The surface this binder covers is built around a beta strand, with neighbouring loops and helices that supply several lysines and arginines. It belongs to a bacterial DUF3052 domain-containing protein, and the sequence here may be one domain of it.

Target sequence: MMTMTNQGYSGTPLVKKLGIKSGFRMYGYQLPQDYFHWFDSLPEDLHLLPEEPFEDILAESLDFVHAFVTEKKTLEEILPLVKTKIKKNGMVWVSWPKKASKVVTDLDSHLVRTYGLECGLVDVKVAAVNEVWSAIKLMYRVKDR

Starting binder, a helical miniprotein of 77 residues: LIEYLIRLLRELNEKGEIDDEEFDYTVARARRIAARRAAGEAGSEEFIDDVVGLLIQFEQDGFEEEVMEALYAFLSQ

Structure prediction before any mutation:
Amino acid sequence: MMTMTNQGYSGTPLVKKLGIKSGFRMYGYQLPQDYFHWFDSLPEDLHLLPEEPFEDILAESLDFVHAFVTEKKTLEEILPLVKTKIKKNGMVWVSWPKKASKVVTDLDSHLVRTYGLECGLVDVKVAAVNEVWSAIKLMYRVKDR
Amino acid sequence: LIEYLIRLLRELNEKGEIDDEEFDYTVARARRIAARRAAGEAGSEEFIDDVVGLLIQFEQDGFEEEVMEALYAFLSQ
């Protein structure tokens, strides 16, 4: 059984931490190859869209995006683009490497939050995804939905 | 009240129950809430976003009663 992600800090299953629900249309940017193995269980009706071509994704059609970034420049490029693709009640999780992971990054929670706000999204919460990746959930502000 | 909440969060971080990124993010959010309250901005959208986000995070993470009580006391000022 692959349980590394289930030994997270709160004990809450990762699927609940991330808010993944049945029927979600999902997009992953640079997903780690073992991403789906991090979950004990997933709803059956998930619709993972191909990463390419991005332009084929309809505006305001995604429930859930999870983007993995290690560079500030990459975040600045992708966040405005994925924002155009989420539903008004959709979410974008942005993951960057924890300091303890020793993966080289110029990102931290402050920068991720700041770019989210600059794009017109608001940070909702932080989560530890696993021992390498942290994540912040971004959504449209309630007034913009 | 914020100092007590931060002290409890630091203890959790030292025990490894929350990681450094969770600690830093949560403390920064609490400090923004306190700063906006002190500035008379407790009705602002930014204040409400931070209060709701902090509540969601604590409820989902299942913190001990002492931590939850400190949170509620902090938010009720």
């Amino acid at each position: 059984m692959m349980t590394m992600t289930n030994q997270g800090y709160s004990g809450t299953p990762l699927v609940k931490k991330l808010g993944i629900k049945s029927g979600f249309r999902m997009y992953g940017y640079q997903l780690p190859q073992d991403y789906f193995h991090w979950f004990d269980s997933l709803p059956e009706d998930l619709h993972l869209l191909p990463e390419e071509p991005f332009e084929d994704i309809l505006a305001e059609s995604l429930d859930f995006v999870h983007a993995f970034v290690t560079e500030k420049k990459t975040l600045e490029e992708i966040l405005p683009l994925v924002k155009t693709k989420i539903k008004k009640n959709g979410m974008v999780w942005v993951s960057w490497p924890k300091k303890a992971s020793k993966v080289v990054t110029d990102l931290d929670s402050h920068l991720v939050r700041t770019y989210g706000l600059e794009c017109g999204l608001v940070d909702v919460k932080v989560a530890a995804v696993n021992e390498v990746w942290s994540a912040i959930k971004l959504m449209y502000r309630v007034k913009d939905r | 009240l914020i100092e007590y909440l931060i002290r409890l969060l630091r203890e959790l971080n030292e025990k490894g129950e929350i990681d450094d990124e969770e600690f830093d993010y949560t403390v920064a959010r609490a400090r923004r809430i306190a700063a906006r309250r002190a500035a008379g901005e407790a009705g602002s959208e930014e204040f409400i976003d931070d209060v709701v986000g902090l509540l969601i995070q604590f409820e989902q993470d299942g913190f001990e009663e002492e931590v939850m009580e400190a949170l509620y006391a902090f938010l009720s000022q």

Every structure and binding effect described here is computed, and none is measured.

At the start, the binder's second helix sets Tyr25 and Arg29 against the target strand around Asp123. Binder Asp19 and Glu21 reach target Lys98 on one flank, while the third helix meets target Arg141 and Lys143 on the other. Each round makes replacements in the working design, the best binder so far, and they carry forward only if they bring a predicted gain.

Q: What happens with Gln60 to Glu, Asp61 to Gln and Ala70 to Ser?

A: The result is a predicted loss. In the third helix, Glu60 turns a hydrogen bond to target Lys125 into salt bridges with Lys125 and Lys137, while position 61 leaves target Ser10. Position 70 stays out of contact. The binder shifts and its Glu21 loses contacts, which may offset the new charge pairs.

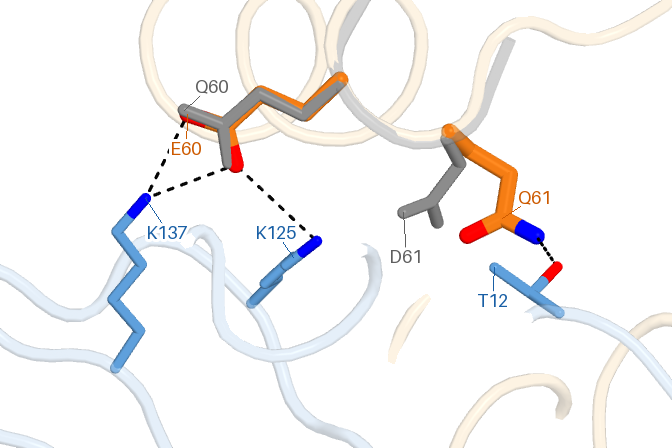
Gln60 to Glu and Asp61 to Gln near target Thr12, Lys125 and Lys137, with old side chains gray (overlaid on the new pose), new ones orange and target residues blue. In every panel, a dashed line is a polar contact in that particular model; a bond that most other predictions lack is treated as absent in the text.

Q: How do Glu17 to Asp and Glu45 to Asn fare?

A: They bring a large predicted loss. Loop residue Asp17 rests against target Tyr9, but neutral Asn45, in the third helix, gives up the salt bridge to target Lys143 and the packing on Arg141. Removing an acid from that basic patch is a plausible cause, though neither replacement is tested alone.

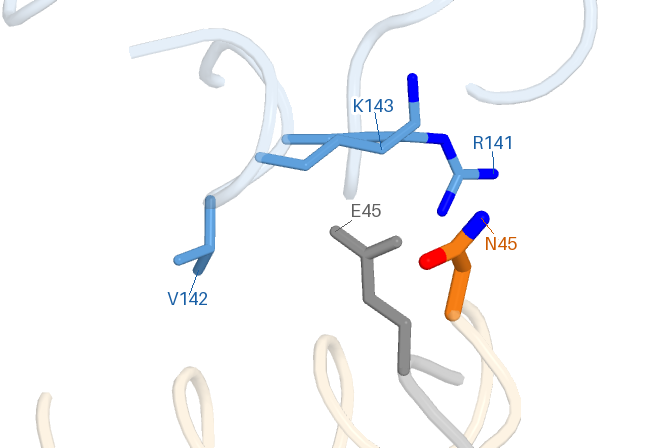
Glu45 to Asn beside target Arg141, Val142 and Lys143.

Q: What about Tyr25 to Trp with Arg29 to Tyr?

A: A large loss is predicted. Trp25 still hydrogen bonds to target Asp123, but Tyr29 lacks arginine's salt bridge to that residue and its bond to the target's Val124 backbone. The binder shifts, perhaps because of the extra bulk, the missing charge or both.

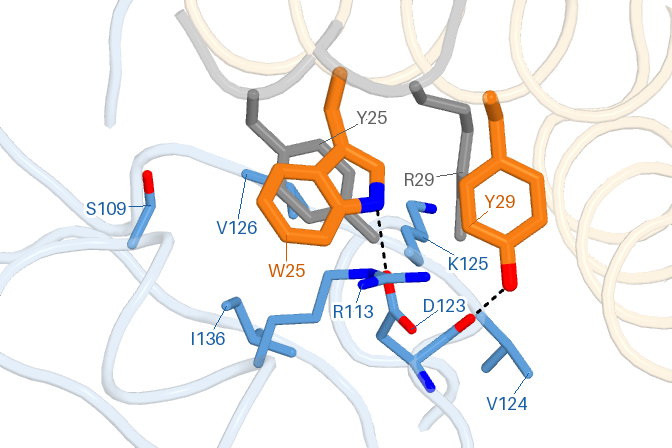
Tyr25 to Trp and Arg29 to Tyr against target Arg113 and Asp123 through Val126.

Q: What does Asp19 to Leu do?

A: It gives a predicted loss. This loop position trades its salt bridge with target Lys98 for packing on target Gly8 and Tyr9, and binder Glu21 also leaves Lys98 as the pose moves. Nonpolar contact seems a poor substitute for the charge pair.

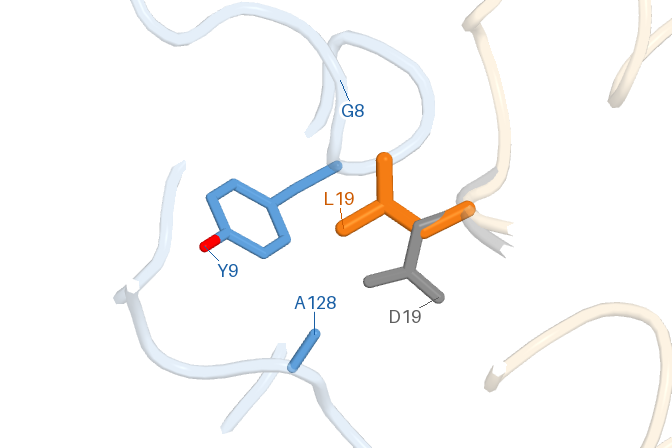
Asp19 to Leu near target Gly8, Tyr9 and Ala128, with the old binder overlaid on the new pose.

Q: And Gly53 to Ala?

A: The added methyl group yields a predicted loss. Both versions of this third-helix residue only graze the target around Val124, so local contacts explain little. The binder does move, gaining bonds to target Lys125 and Lys137 while losing contacts with Lys98.

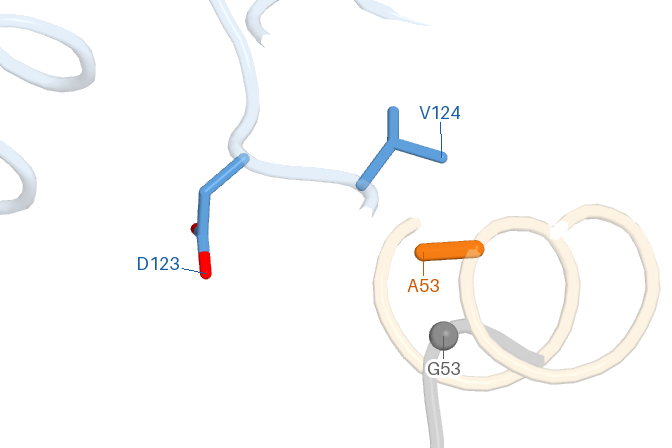
Gly53 to Ala beside target Asp123 and Val124.

Q: What follows from Glu17 to Leu, Asp19 to Trp and Gln57 to Trp?

A: This round is a large predicted loss. Leu17 hardly reaches the target, and Trp19 lies against target Lys98 without the former salt bridge. Trp57, in the third helix, adds a hydrogen bond to the target's Val126 backbone. Losing two acids near a basic surface may outweigh that addition.

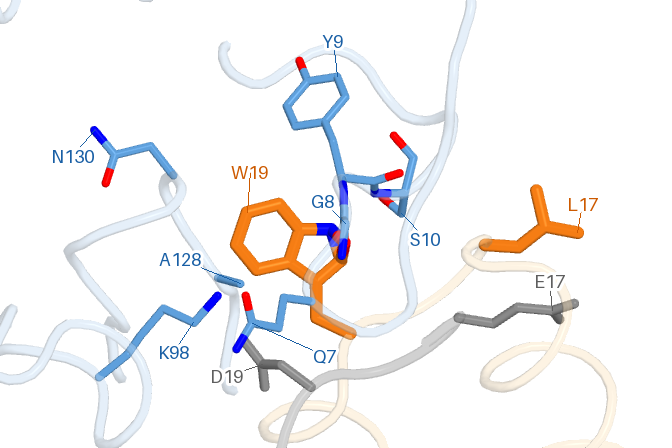
Asp19 to Trp and Glu17 to Leu near target Tyr9, Lys98 and Ala128.

Q: How does the binder respond to Tyr25 to Lys, Glu46 to Trp and Asp50 to Glu?

A: The predicted loss is large, and the complex cannot be modelled reliably. Previously, Tyr25 bonded to target Asp123 and packed against Val126 and Ile136, binder Glu46 skimmed target Arg141, and binder Asp50 sat near Asp123's like charge. Removing the central ring is a reasonable suspect, but it is not isolated.

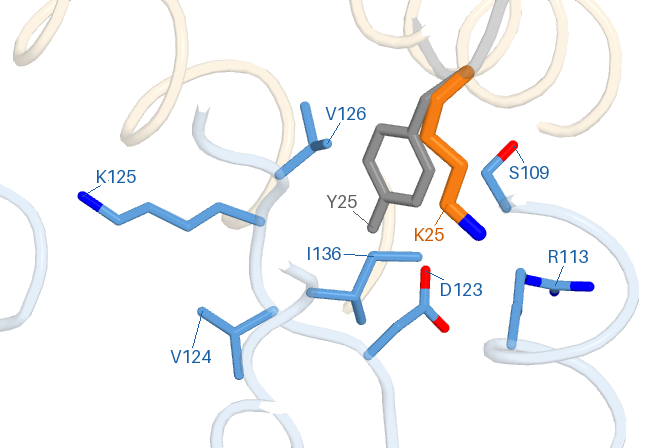
Tyr25 to Lys, overlaid on the earlier pose, near target Asp123, Val126 and Ile136.

Q: What comes of Arg29 to Gly and Asp61 to Arg?

A: Together they cause a large predicted loss. Position 29 lets go of target Asp123 and Val124, and position 61 of target Ser10. Glycine may also loosen the second helix. A new salt bridge from binder Asp50 to target Arg113 apparently cannot compensate.

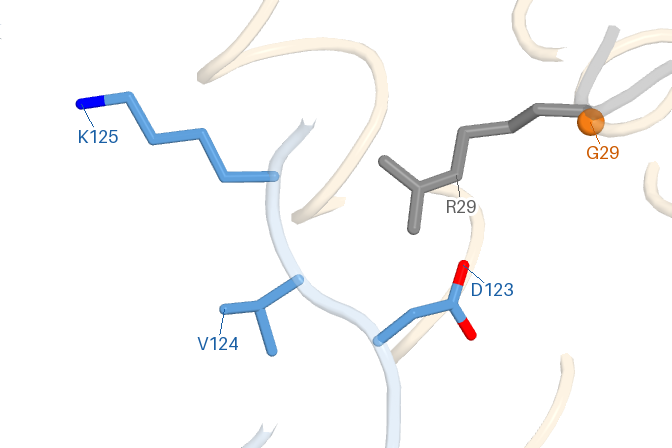
Arg29 to Gly opposite target Asp123, Val124 and Lys125.

Q: What is the effect of Tyr25 to Phe?

A: Dropping the hydroxyl produces a predicted loss. The ring still lies along the target strand, but it cannot hydrogen bond to Asp123, and it leaves target Ser109 and Ile136 as the binder shifts. This suggests that a polar group on the ring matters.

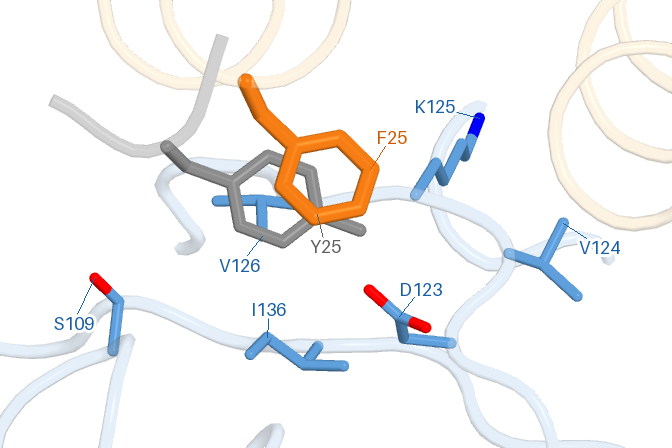
Tyr25 to Phe among target Ser109, Asp123 through Val126, and Ile136.

Q: How does Glu17 to Lys turn out?

A: It earns a predicted gain, and Lys17 joins the working design. Where glutamate only brushed target Tyr9, lysine packs against it. Its long hydrocarbon stem and positive tip may suit the aromatic ring. Contact alone is no guarantee, since Asp17 also reached that ring in a losing pair.

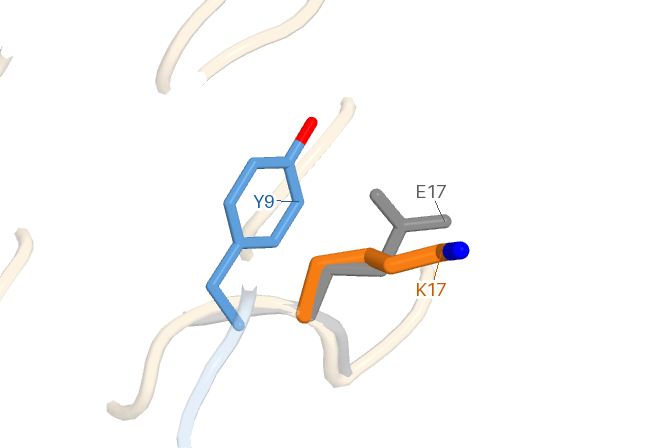
Glu17 to Lys beside target Tyr9.

Q: What about Glu45 to Asp with Gln57 to Arg?

A: The pair shows a predicted loss. Asp45 keeps the charge but no longer meets target Lys143, possibly because it is shorter. Arg57 packs on target Val124 and Lys125, bringing two positive charges together. The binder shifts, and its Lys17 and Asp19 lose their previous partners.

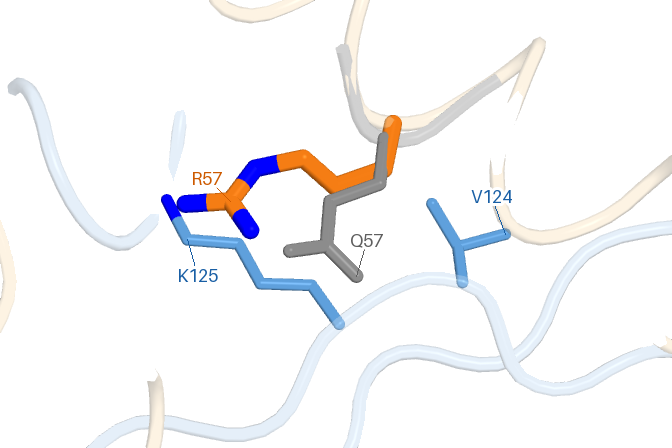
Gln57 to Arg near target Val124 and Lys125, with the old binder overlaid on the new pose.

Q: Where do Lys17 to Phe and Asp19 to Gln lead?

A: They lead to a predicted loss. Phe17 maintains contact with target Tyr9, but Gln19 settles on target Ala128 in a shifted pose, without the Lys98 salt bridge. As with Leu19, the missing negative charge is a likely contributor.

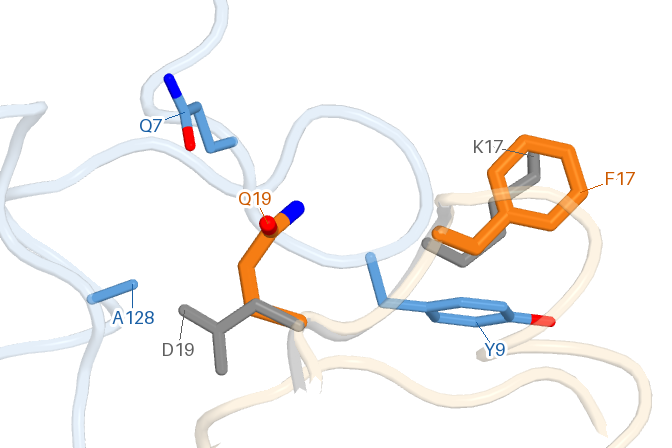
Lys17 to Phe and Asp19 to Gln near target Gln7, Tyr9 and Ala128, with the old binder overlaid on the new pose.

Q: What do Leu12 to Asp and Tyr25 to Lys do?

A: A large predicted loss follows, with no dependable placement of the binder. Leu12, in the first helix, had rested on target Tyr9, and Tyr25 on the central strand, so two packing residues become charged. Both variants carrying Lys25 lose a clear pose, which casts suspicion on it.

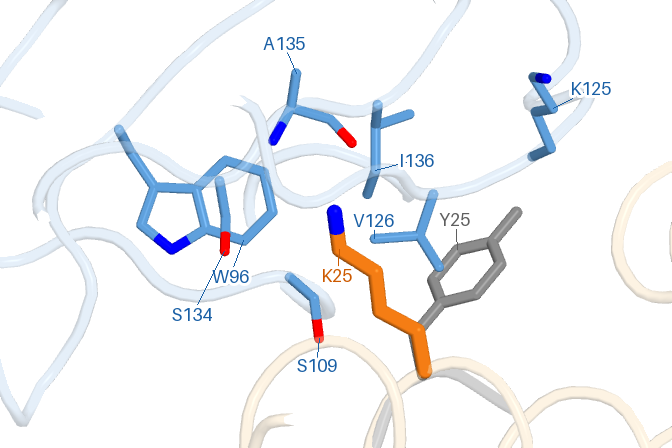
Tyr25 to Lys, overlaid on the earlier pose, near target Trp96, Val126 and Ile136.

Q: How about Arg36 to Ile, Glu46 to Ser and Asp61 to Glu?

A: These amount to a large predicted loss, and the binder's position becomes uncertain. Of the three original residues, only Asp61 had a steady contact, a backbone hydrogen bond to target Ser10. The contacts do not explain so large an effect.

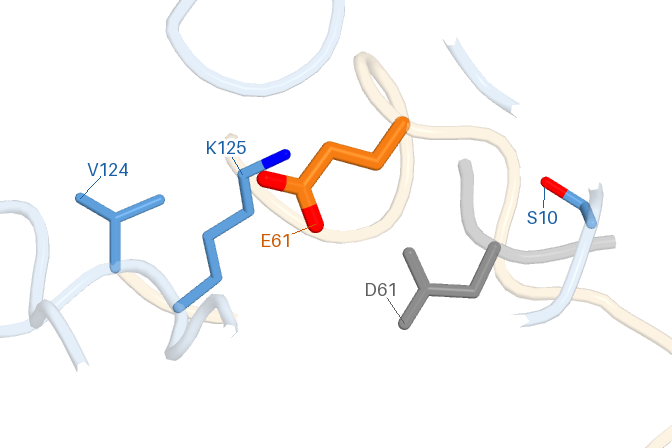
Asp61 to Glu, overlaid on the earlier pose, near target Ser10, Val124 and Lys125.

Q: What results from Glu21 to Asp, Glu22 to Val and Glu45 to Tyr?

A: The outcome is a predicted loss. In the second helix, the shorter Asp21 bonds to target Ser134 but misses Lys98 and the Lys99 backbone, while Val22 gains packing on target Val126. Tyr45 touches target Lys143 without a salt bridge. The lost polar contacts may be worth more than the new ones.

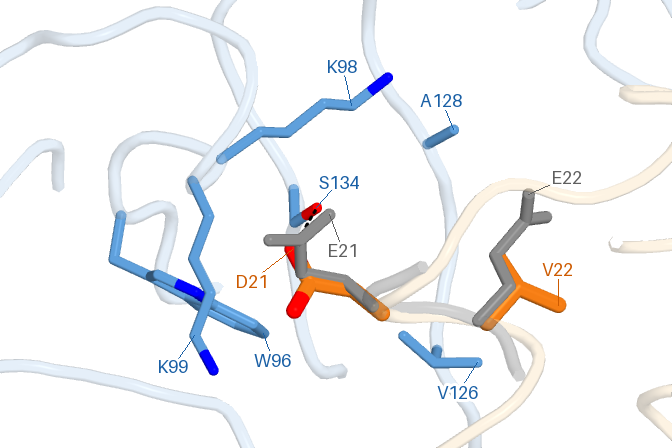
Glu21 to Asp and Glu22 to Val near target Trp96, Lys98, Val126 and Ser134.

Q: What does Arg29 to Lys change?

A: Although the charge is preserved, there is a predicted loss. Lysine keeps the hydrogen bond to the target's Val124 backbone but loses both links to Asp123. Arginine's broad guanidinium group can engage several acceptors at once, which probably suits this strand.

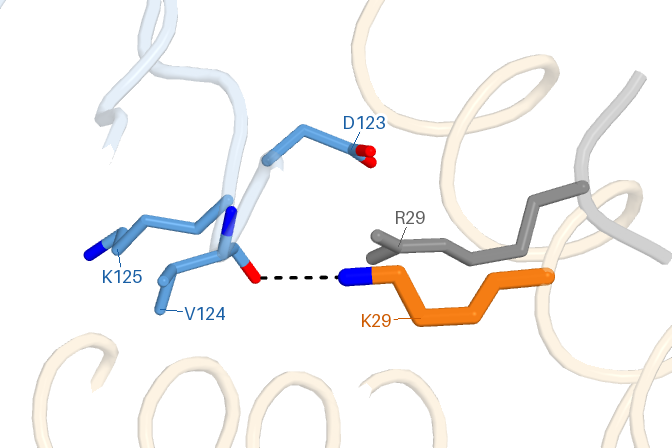
Arg29 to Lys facing target Asp123, Val124 and Lys125.

Q: And Arg29 to Ser, Glu45 to Lys and Asp61 to Thr?

A: The combination registers a large predicted loss. None of the three positions holds a steady contact, and the binder adopts a different pose. Serine is probably too short to reach target Asp123, and Lys45 may be repelled by target Lys143, but their effects cannot be separated.

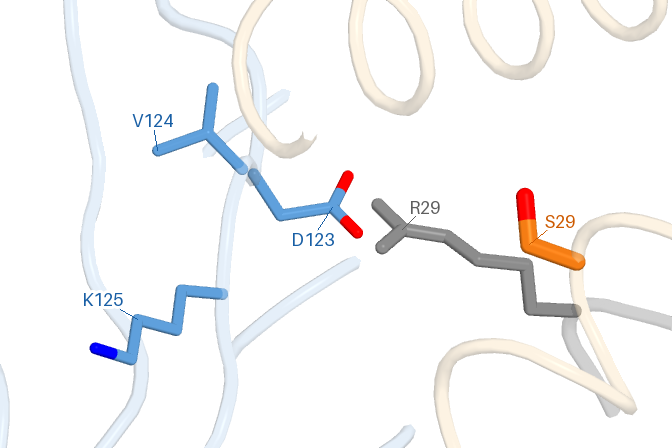
Arg29 to Ser with target Asp123, Val124 and Lys125.

Q: What happens with Leu1 to Met, Tyr25 to His and Leu55 to Glu?

A: The round brings a predicted gain, and all three enter the working design. His25 keeps the hydrogen bond to target Asp123 and the packing on Lys125 and Val126, though it leaves Ser109 and Ile136. Positions 1 and 55 have no steady contact before or after.

The pose shifts: binder Lys17 leaves target Tyr9 for a backbone hydrogen bond to Thr12, and binder Asp19 exchanges target Lys98 for the target's own Lys17 and the Ala128 backbone. A compact polar ring may suit this arrangement, although histidine cannot take sole credit.

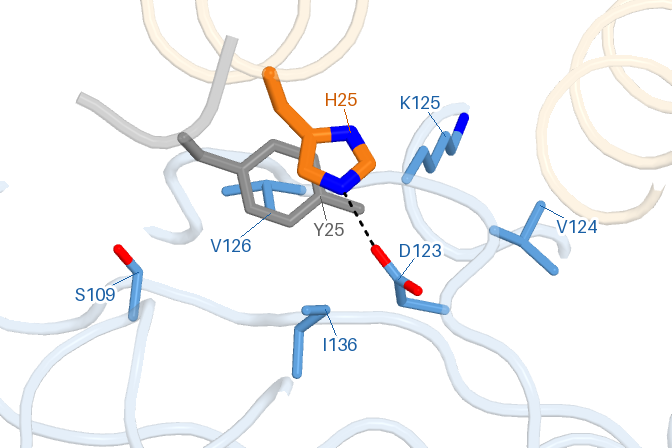
Tyr25 to His among target Ser109, Asp123 through Val126, and Ile136.

Q: How do Val52 to Glu and Gln57 to Tyr fare?

A: A gain is predicted, and both third-helix replacements are kept. Val52 scarcely met the target, whereas Glu52 packs on target Arg141 and Val142 and hydrogen bonds to the Val142 backbone. Tyr57 covers target Val124 and Lys125, as glutamine did. Binder Glu22 gains a salt bridge to that lysine, while binder Arg29 loses its bond to Val124. A longer, acidic residue plausibly suits the basic flank, but either replacement could contribute.

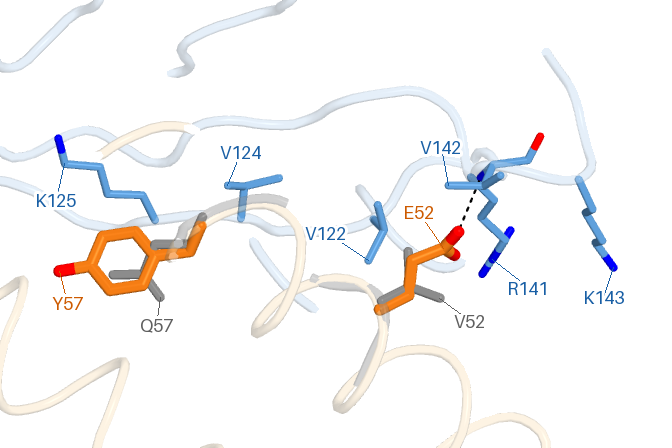
Val52 to Glu and Gln57 to Tyr near target Val124, Lys125, Arg141 and Val142.

This working design is the best overall, with a large predicted gain over the start and a confidently modelled interface. It carries Leu1 to Met, Glu17 to Lys, Tyr25 to His, Val52 to Glu, Leu55 to Glu and Gln57 to Tyr.

Final sequence: MIEYLIRLLRELNEKGKIDDEEFDHTVARARRIAARRAAGEAGSEEFIDDVEGLEIYFEQDGFEEEVMEALYAFLSQ

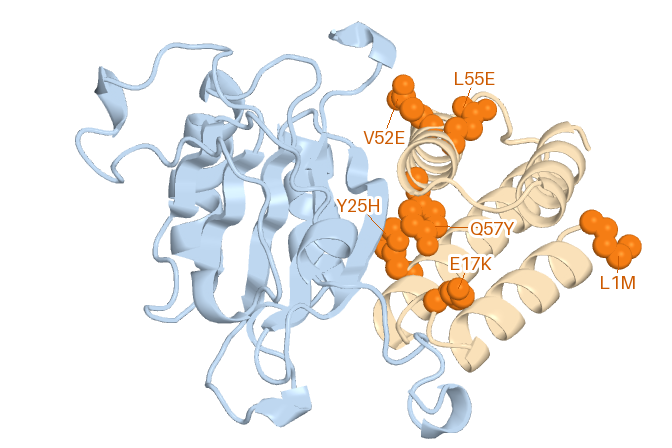
The whole final complex, with the target pale blue, the binder pale orange and side chains that differ from the start as orange spheres.

At the centre of this interface, the predictions favor two binder residues that engage target Asp123: arginine at 29 and a hydrogen-bonding ring at 25, histidine or tyrosine. Beside them, binder Ile56 and Tyr57 cover target Val124, and lysine is favored over glutamate at loop position 17.

Around that centre, the predictions favor acids that reach the target's basic groups. In the final model, binder Asp19, Glu21, Asp49 and Asp50 pair with target Lys17, Lys98, Arg141 and Arg113, respectively. Binder Glu22 and Asp61 share target Lys125, and binder Glu52 reaches the target's Val142 backbone.

Single replacements in the binder argue against leucine at 19, phenylalanine at 25, lysine at 29 and alanine in place of Gly53. Combined replacements warn, less directly, against lysine at 25, arginine at 57, and giving up Glu45 or Asp61. New salt bridges also appear in rounds with predicted losses, so each added contact is best weighed against those it displaces.